Tuning an antibody against transcription elongation factor 1 homolog

The target was eukaryotic transcription elongation factor 1 homolog: MGKRKSSSKKPTGSKRPPPLDTVFTCLFCNHEKAVSCKIDEKARIGYLSCKICGQKFSADTNPLDQPIDVYSLWIDACEDVANEQER

The starting binder was an antibody Fv: VH: QVQLVQSGAEVKKPGSSVKVSCKASGGTLNNYMISWVRQAPGQGLEYLGWINIEYDYTKYNEKFKGRVTITADKSTSTAYMELSSLRSEDTAVYYCARPDYDFDLDDDNSSYWGQGTMVTVSS VL: DVVMTQSPLSLPVTLGQPASISCRSSQSFLGGRRYEFLYWFQQRPGQSPRRLIYKVSTRDSGVPDRFSGSGSGTDFTLKISRVEAEDVGVYYCMQDLLARLTFGQGTKLEIK

In silico complex, binder last:
Amino acid sequence: MGKRKSSSKKPTGSKRPPPLDTVFTCLFCNHEKAVSCKIDEKARIGYLSCKICGQKFSADTNPLDQPIDVYSLWIDACEDVANEQER
Amino acid sequence: QVQLVQSGAEVKKPGSSVKVSCKASGGTLNNYMISWVRQAPGQGLEYLGWINIEYDYTKYNEKFKGRVTITADKSTSTAYMELSSLRSEDTAVYYCARPDYDFDLDDDNSSYWGQGTMVTVSS
Amino acid sequence: DVVMTQSPLSLPVTLGQPASISCRSSQSFLGGRRYEFLYWFQQRPGQSPRRLIYKVSTRDSGVPDRFSGSGSGTDFTLKISRVEAEDVGVYYCMQDLLARLTFGQGTKLEIK
């Protein structure tokens, strides 16, 4: 039984099929399948990075969050940053 | 051991251009991302831009947009930074580096800095 | 753009005494989300910078445990519990919010 090496892949919800989409389109460079999202279940931290334009993000996650939820949090954070610059 | 090795020191006249090379050796850089940072004598670190060598994607500090061109040769894992229209205030040590952390590259998240390239702009 | 402001800019310290360097961001990082992309670098005289801390508080390999990082929001701190002669140099904080790298002005640590 080989061990799985992957810091980007964690099972959530043991009864589900293989993990949902964990790569996404980058909001900044618009490349498809460029953004990876991962969740560290022990630390309850979600991570995001774009392999092309280097965008990075992290946020606290809830126990049932999936990689797509980290992506959604990223979109929200980008909106929050833009709103802060405008006031 | 990955090392970033830069080209040698340059002395340039105002109005000319300089092109500094930065070669990765001694291993594999995940995604080949290289940043350029300079330091004028007695001054702090100033970011110029970076390149993702694998995808030939570049990003520039807007303060240097129009004067800085960053390129790479993927086959040799070498990045280049060219600064044009040189002025005396461009006298600095120029570094290439991978200074930041990326969770997706957990295999090697070490920080790497080249040895620096002194560029002197004088009449 | 985000401005990183360090304090103090000059830090004379007696050998064996603690040192503390502050770094403040002009913007709140990510609207109160957990911030993980703040870094500390050391530049010894005549050398290239060396990363000491990433993810606010995580030491790089080979960095002595007398170095520690902390902070949240817009305020971050690098502490050296007992300064040694080899710690002389300039210290920089850095952030890469939305892949835009910025450095603090630097703090020059000297032995007095």

Binder residues are labelled VH or VL and numbered sequentially along each chain. The site centred on the target strand from G54 to D60, along with nearby I45 and Y47 and the K51 to C53 loop. At the start, VH covered that loop, VL lay along the strand, and target K56 formed salt bridges with VH D100 and VL D96. All structures and outcomes here were computed, and none was tested experimentally.

Trial 1 combined VH Y101V with VL Y35W/E36I. VH Y101 had made a backbone hydrogen bond to target K56, while VL Y35 grazed target S58 and VL E36 rested against it. With these swaps, the binder was predicted to grip better, and they were kept. VL I36 packed against target I45, Y47 and S58, adding a backbone hydrogen bond to S58, while the other new residues made little contact. Isoleucine probably suited this greasy patch better than a charged glutamate did.

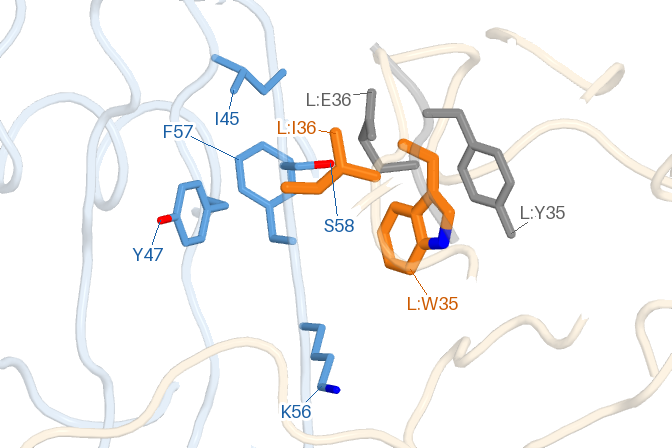
VL Y35W/E36I beside target I45, Y47 and S58, with old side chains in gray, new ones in orange and target residues in blue. Only one of the repeated predictions is pictured each time, with dashes for its possible hydrogen bonds; the discussion ignores those that don't recur across predictions.

Trial 2 made VL D96E/L98N. The aspartate had paired with target K56, and the leucine only brushed target Q55. Modelled recognition of the target improved, and both swaps were carried forward. VL E96 kept the salt bridge and VL N98 stayed at the fringe, so the contacts did not explain the gain.

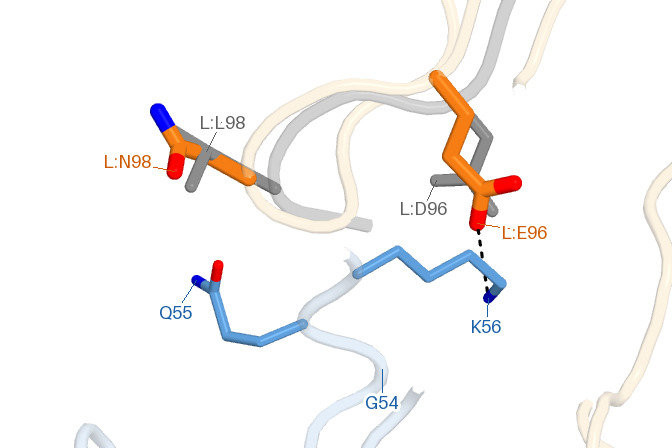
VL D96E/L98N near target G54, Q55 and K56.

Trial 3 brought VH L29I/N52I/S110R and VL L30V. VH N52 had hydrogen bonded to the backbone of target K51 and I52, VL L30 lay against target F57, and the other two had no lasting contact. The binder was predicted to hold on more tightly than the best design so far, and took its place. VH I52 now packed against target I52, VL V30 stayed on target F57, and VH I29 and R110 made no steady contact. The new hydrophobic pairing may have helped, but its share could not be separated out.

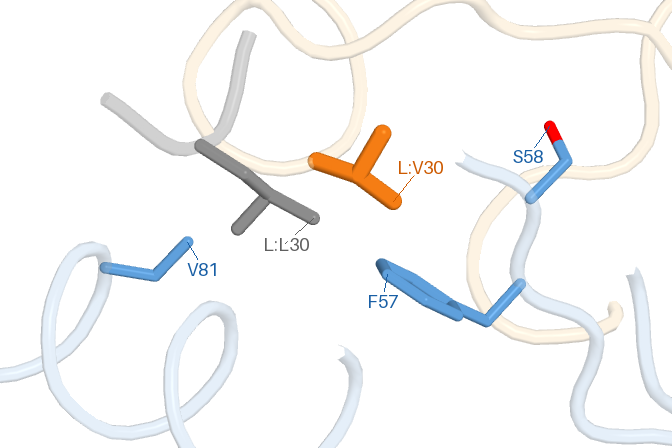
VL L30V near target F57, S58 and V81.

Trial 4 tried VH Y57T with VL R34I/I36M. VH Y57 had covered target I52 and C53, and VL I36 the patch around target Y47. VL R34 had lain against target I45, formed a salt bridge with D60 and hydrogen bonded to A43 and S58. Computed affinity moved sharply downward, so the trial 3 design stayed. VH T57 kept its neighbours, but VL I34 lost contact and VL M36 no longer reached target I45. Losing the arginine's network was a likely cost.

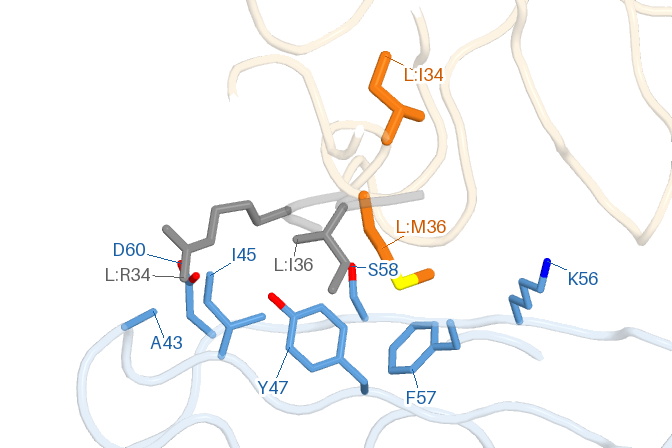
VL R34I/I36M near target A43, I45, Y47 and D60.

Trial 5 joined VH I52N to VL R33N/I36P. VH I52 had touched target I52, and VL I36 target I45, Y47 and S58. VL R33 had stretched across target F57, A59 and A77 to a salt bridge with D80. The swaps greatly hindered predicted binding and were dropped. The binder shifted, and although VH N52 regained its hydrogen bonds, VL N33 bonded only to the backbone of target S58 and VL P36 lost contact. Asparagine lacks arginine's reach and charge, and proline cannot donate a backbone hydrogen bond, so either could have hurt.

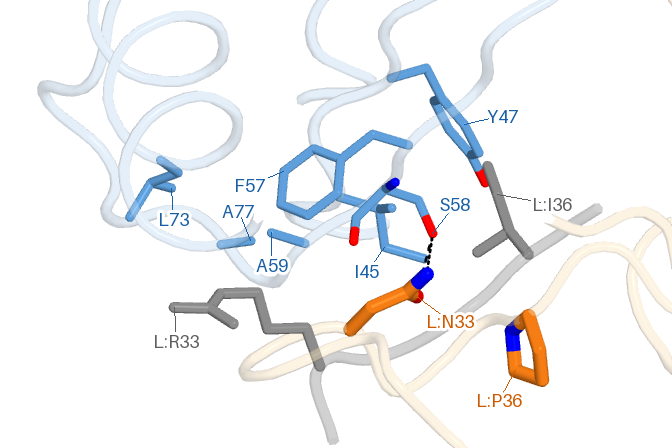
VL R33N/I36P near target I45, Y47, S58 and A77.

Trial 6 made VH D104W/R110W. The aspartate had hydrogen bonded to target S36 and touched K51, while the arginine had no steady partner. Predicted affinity went down steeply. VH W104 spread over target P18, V23, A34 to S36 and K51, and VH W110 reached target K10, but the binder moved and VL V30 left target F57. The bulky rings may have gained new surface at the expense of the existing fit.

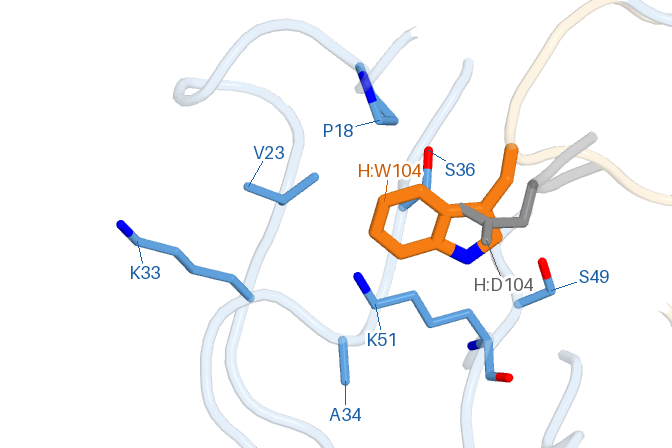
VH D104W among target P18, V23, S36 and K51.

Trial 7 combined VH R110S with VL R34G/W35Y. VH R110 had no regular contact, VL R34 spanned target A43 to D60, and VL W35 by now leaned on target K56. The modelled grip was far worse. VL G34 retained only the backbone hydrogen bond to target S58, and VL Y35 merely skimmed that serine. Glycine has no side chain to pair with target D60, which plausibly contributed.

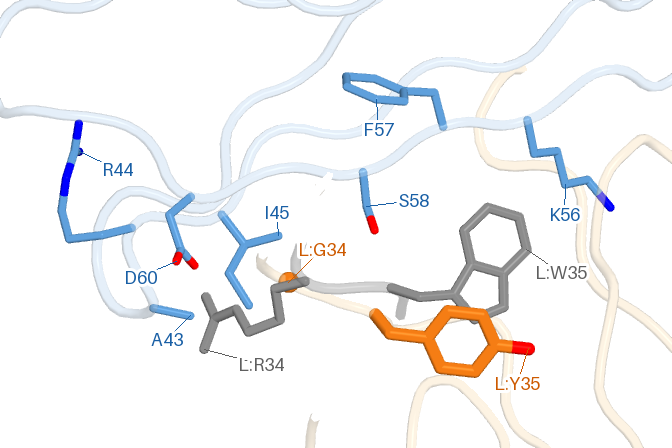
VL R34G/W35Y near target A43, K56, S58 and D60.

Trial 8 paired VH Y55T/D107N with VL R33E. VH Y55 had rested on target K51 and I52, VH D107 had no stable contact, and VL R33 reached target D80. Predicted recognition deteriorated badly. VH T55 kept only target I52, and VL E33 disengaged altogether. A negative side chain was probably unwelcome beside the acidic target helix, though the lost tyrosine ring could also have mattered.

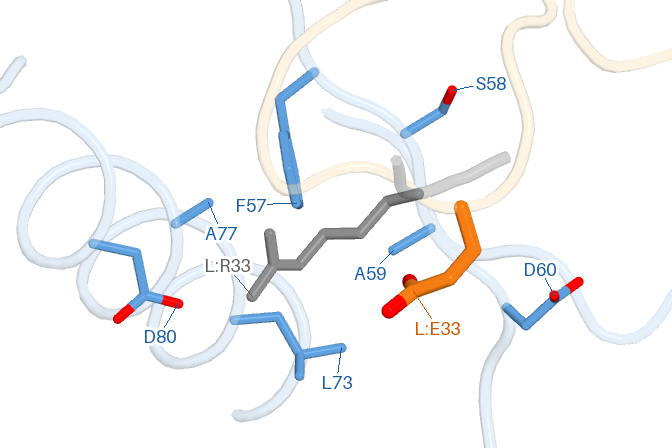
VL R33E near target F57, A59, A77 and D80.

Trial 9 tested VH R110D with VL R33K/A99Y. VL A99 had sat against target G54 and VL R33 against the target helix, with VH R110 unengaged. The binder was expected to hold far more loosely than the best design so far. In a shifted pose, VL Y99 engaged target C50 through G54, but VH W50, I52 and Y55 lost contacts there, and VL K33 found no steady partner. The tyrosine may have crowded VH aside, and positive charge alone did not preserve the helix contact.

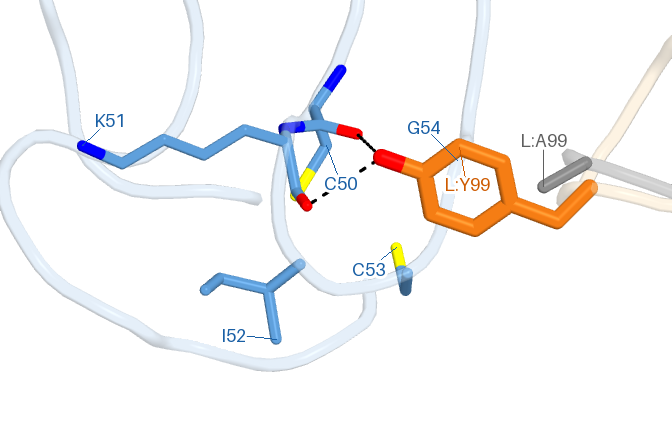
VL A99Y beside target C50 through G54, with the old binder laid onto the new pose.

Trial 10 made VH R110S and VL R34P/F37Y. VL F37 had packed against target K56 and F57, VL R34 held target D60, and VH R110 held nothing steadily. Computed affinity moved far downward. VL Y37 added a hydrogen bond to the backbone of target F57, but VL P34 scarcely met the target, and VL V30 and R33 slipped off target F57 as the pose changed. The new bond apparently could not offset a disturbed loop.

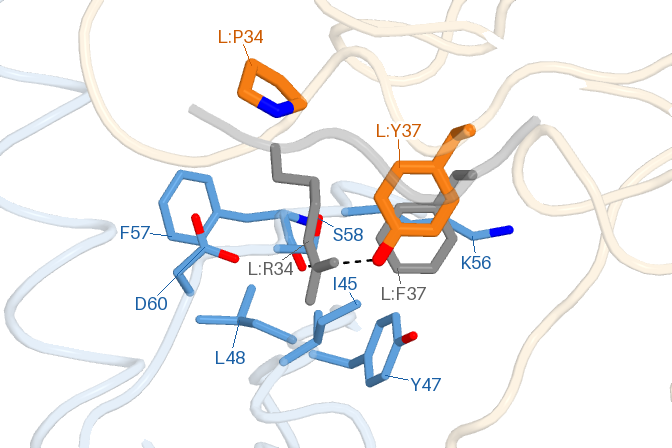
VL R34P/F37Y near target K56, F57, S58 and D60.

Trial 11 introduced VH Y57D/F103Y/D108L/R110I. The tyrosine had covered target I52 and C53, the phenylalanine target K38 and Y47, and the others had no consistent partners. The set severely hindered modelled binding. The binder shifted, VH D57 and Y103 lost contact, VH L108 grazed target K56, and VH D100 lost its salt bridge to that lysine. The damage was too widespread to pin on one swap.

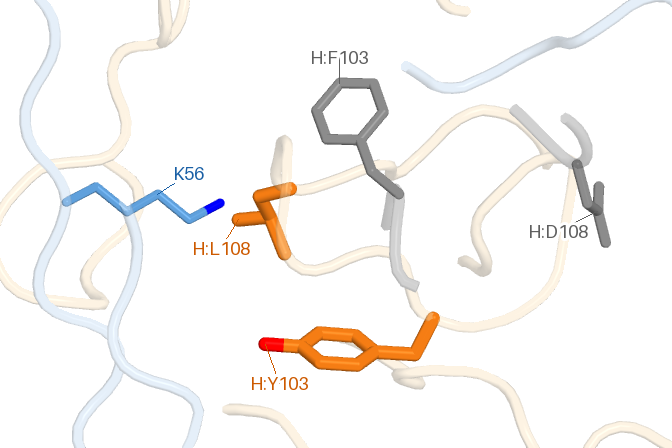
VH F103Y/D108L and target K56, with the old binder laid onto the new pose.

Trial 12 took VH R110S and VL R34G on their own, removing an unengaged VH arginine and the VL arginine that held target A43, I45 and D60. Predicted affinity went down a long way. The pose shifted, and VL G34 kept just its backbone bond to target S58. Since VL W35 was intact this time, the tryptophan swap in trial 7 was not needed for a large loss.

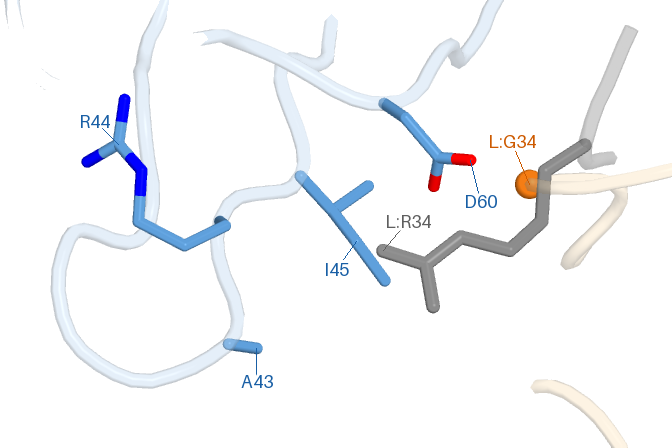
VL R34G near target A43, I45 and D60.

Trial 13 combined VH N109Q/R110E with VL N98R. Neither VH residue had a steady contact, and VL N98 only brushed target Q55. The binder was predicted to grip worse, though the drop was smaller than in trial 12. The new residues were just as peripheral, leaving no clear explanation in the contacts. Extra negative charge in an already acidic VH loop was one possibility.

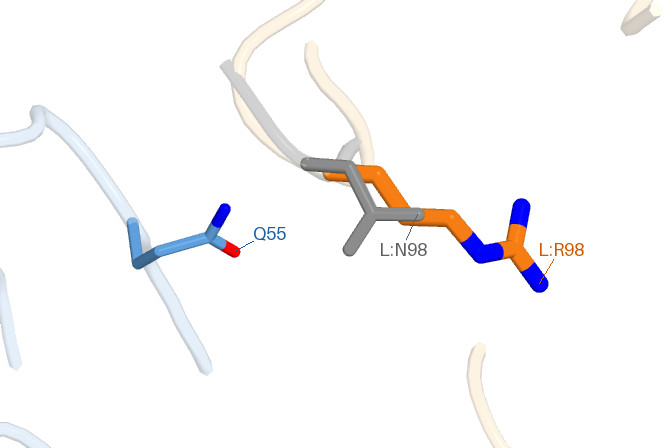
VL N98R beside target Q55.

Trial 14 paired VH D107E with VL E96W. VH D107 had no lasting partner, while VL E96 formed a salt bridge with target K56. Modelled recognition deteriorated sharply. VL W96 still packed against the lysine and hydrogen bonded to the backbone of target G54, but the salt bridge was gone. With aspartate and glutamate both able to make it, this position seemed to favor an acid.

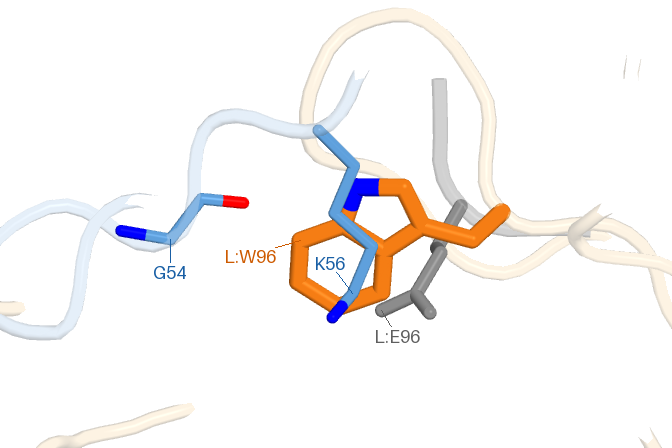
VL E96W beside target G54 and K56.

Trial 15 made VL R34V/N98A. The arginine had linked target A43, I45, S58 and D60, and the asparagine skimmed target Q55. The pair strongly hindered predicted binding. VL A98 stayed marginal, while VL V34 settled on target F57 in a shifted pose. Its neighbours gained hydrogen bonds to the target backbone, but these apparently did not replace the arginine's hold.

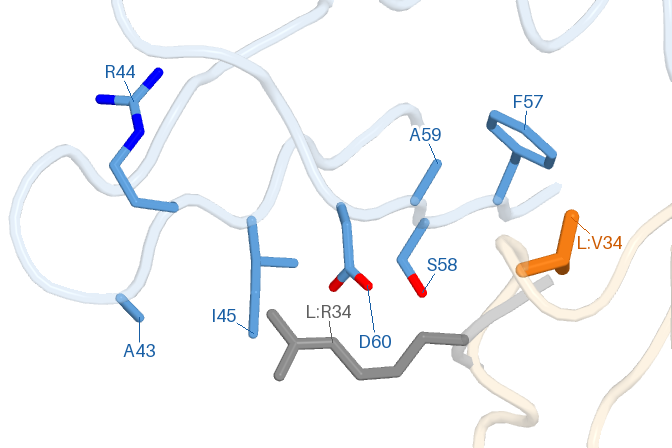
VL R34V near target I45, F57 and D60.

Trial 16 tried VH D106G with VL W35L. The aspartate had lightly touched target K38, and the tryptophan lay against target K56. Computed affinity went down heavily. VL L35 only grazed target S58, VL V30 left target F57, and VL R33 lost target A59 and A77. The large ring may have braced this VL loop, although a more flexible VH loop could also have been responsible.

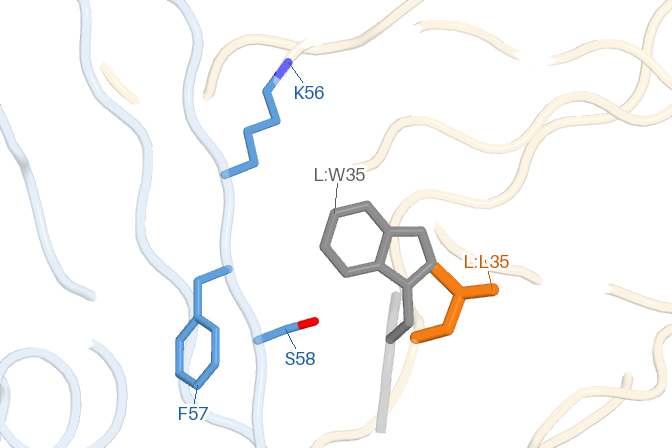
VL W35L near target K56, F57 and S58.

Trial 17 combined VH Y55F/D108G with VL R34I. VH Y55 had covered target K51 and I52, VH D108 had no regular contact, and VL R34 bridged target A43 and D60. The predicted grip was much worse. VH F55 preserved the packing, and VL I34 still met target S58 and D60, but without the salt bridge or the bond to A43. That again suggested a role for arginine's charged tip.

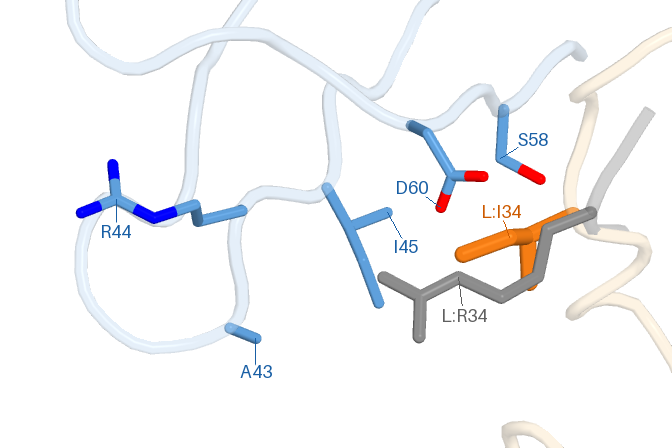
VL R34I near target A43, S58 and D60.

Trial 18 made VH Y57K/D106G/R110A and VL R34K. VH Y57 had rested on target I52 and C53, VH D106 brushed target K38, VH R110 was unengaged, and VL R34 paired with target D60. The binder was predicted to hold far more loosely than the best design so far. VH K57 kept only target C53. VL K34 retained the packing and the bond to target S58, but neither the salt bridge nor the bond to A43. Lysine seemed an incomplete substitute, though the VH swaps clouded the comparison.

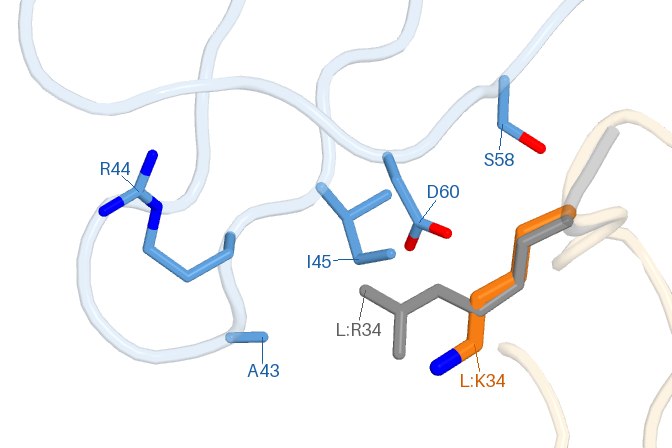
VL R34K near target A43, I45, S58 and D60.

The best design overall came from trial 3. It carried VH L29I/N52I/Y101V/S110R and VL L30V/Y35W/E36I/D96E/L98N, had a confidently modelled interface, and was predicted to bind far better than the start.

Its sequence was: VH: QVQLVQSGAEVKKPGSSVKVSCKASGGTINNYMISWVRQAPGQGLEYLGWIIIEYDYTKYNEKFKGRVTITADKSTSTAYMELSSLRSEDTAVYYCARPDVDFDLDDDNRSYWGQGTMVTVSS VL: DVVMTQSPLSLPVTLGQPASISCRSSQSFVGGRRWIFLYWFQQRPGQSPRRLIYKVSTRDSGVPDRFSGSGSGTDFTLKISRVEAEDVGVYYCMQELNARLTFGQGTKLEIK

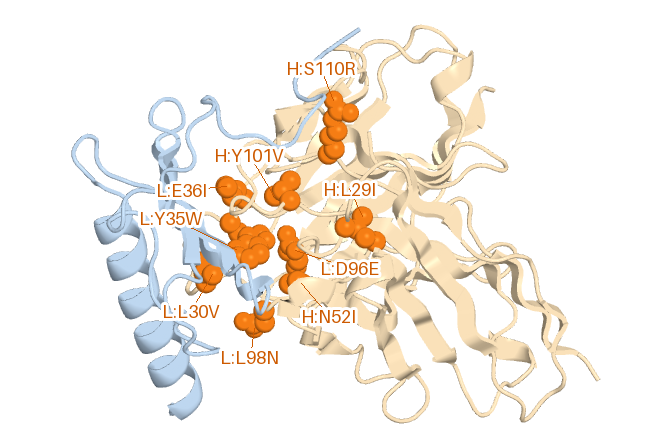
The whole final complex, with the target in pale blue, the binder in pale orange and side chains that differ from the start as orange spheres.

The predictions favored a binder that covered the target's central strand and met the charges around it. That meant arginine at VL 33 for target D80, arginine at VL 34 for target D60 and A43, and acids at VH 100 and VL 96 for target K56, with the rings of VL W35 and F37 alongside. Hydrophobic packing filled out the site: VL I36 on target I45 and Y47, VL V30 on target F57, VH F103 on target K38 and Y47, and VH W50, I52, Y55 and Y57 around the target's K51 to C53 loop.

The predictions disfavored replacing either VL arginine, even with lysine, shrinking VL W35, or putting large aromatics at VL 96, VL 99 or VH 104, where new contacts came with the loss of old ones. Every design that replaced VH R110 also fared worse, although that arginine had no steady target contact. Because the swaps always came in groups, these preferences remained inferences, with the case for VL R34 the most often repeated.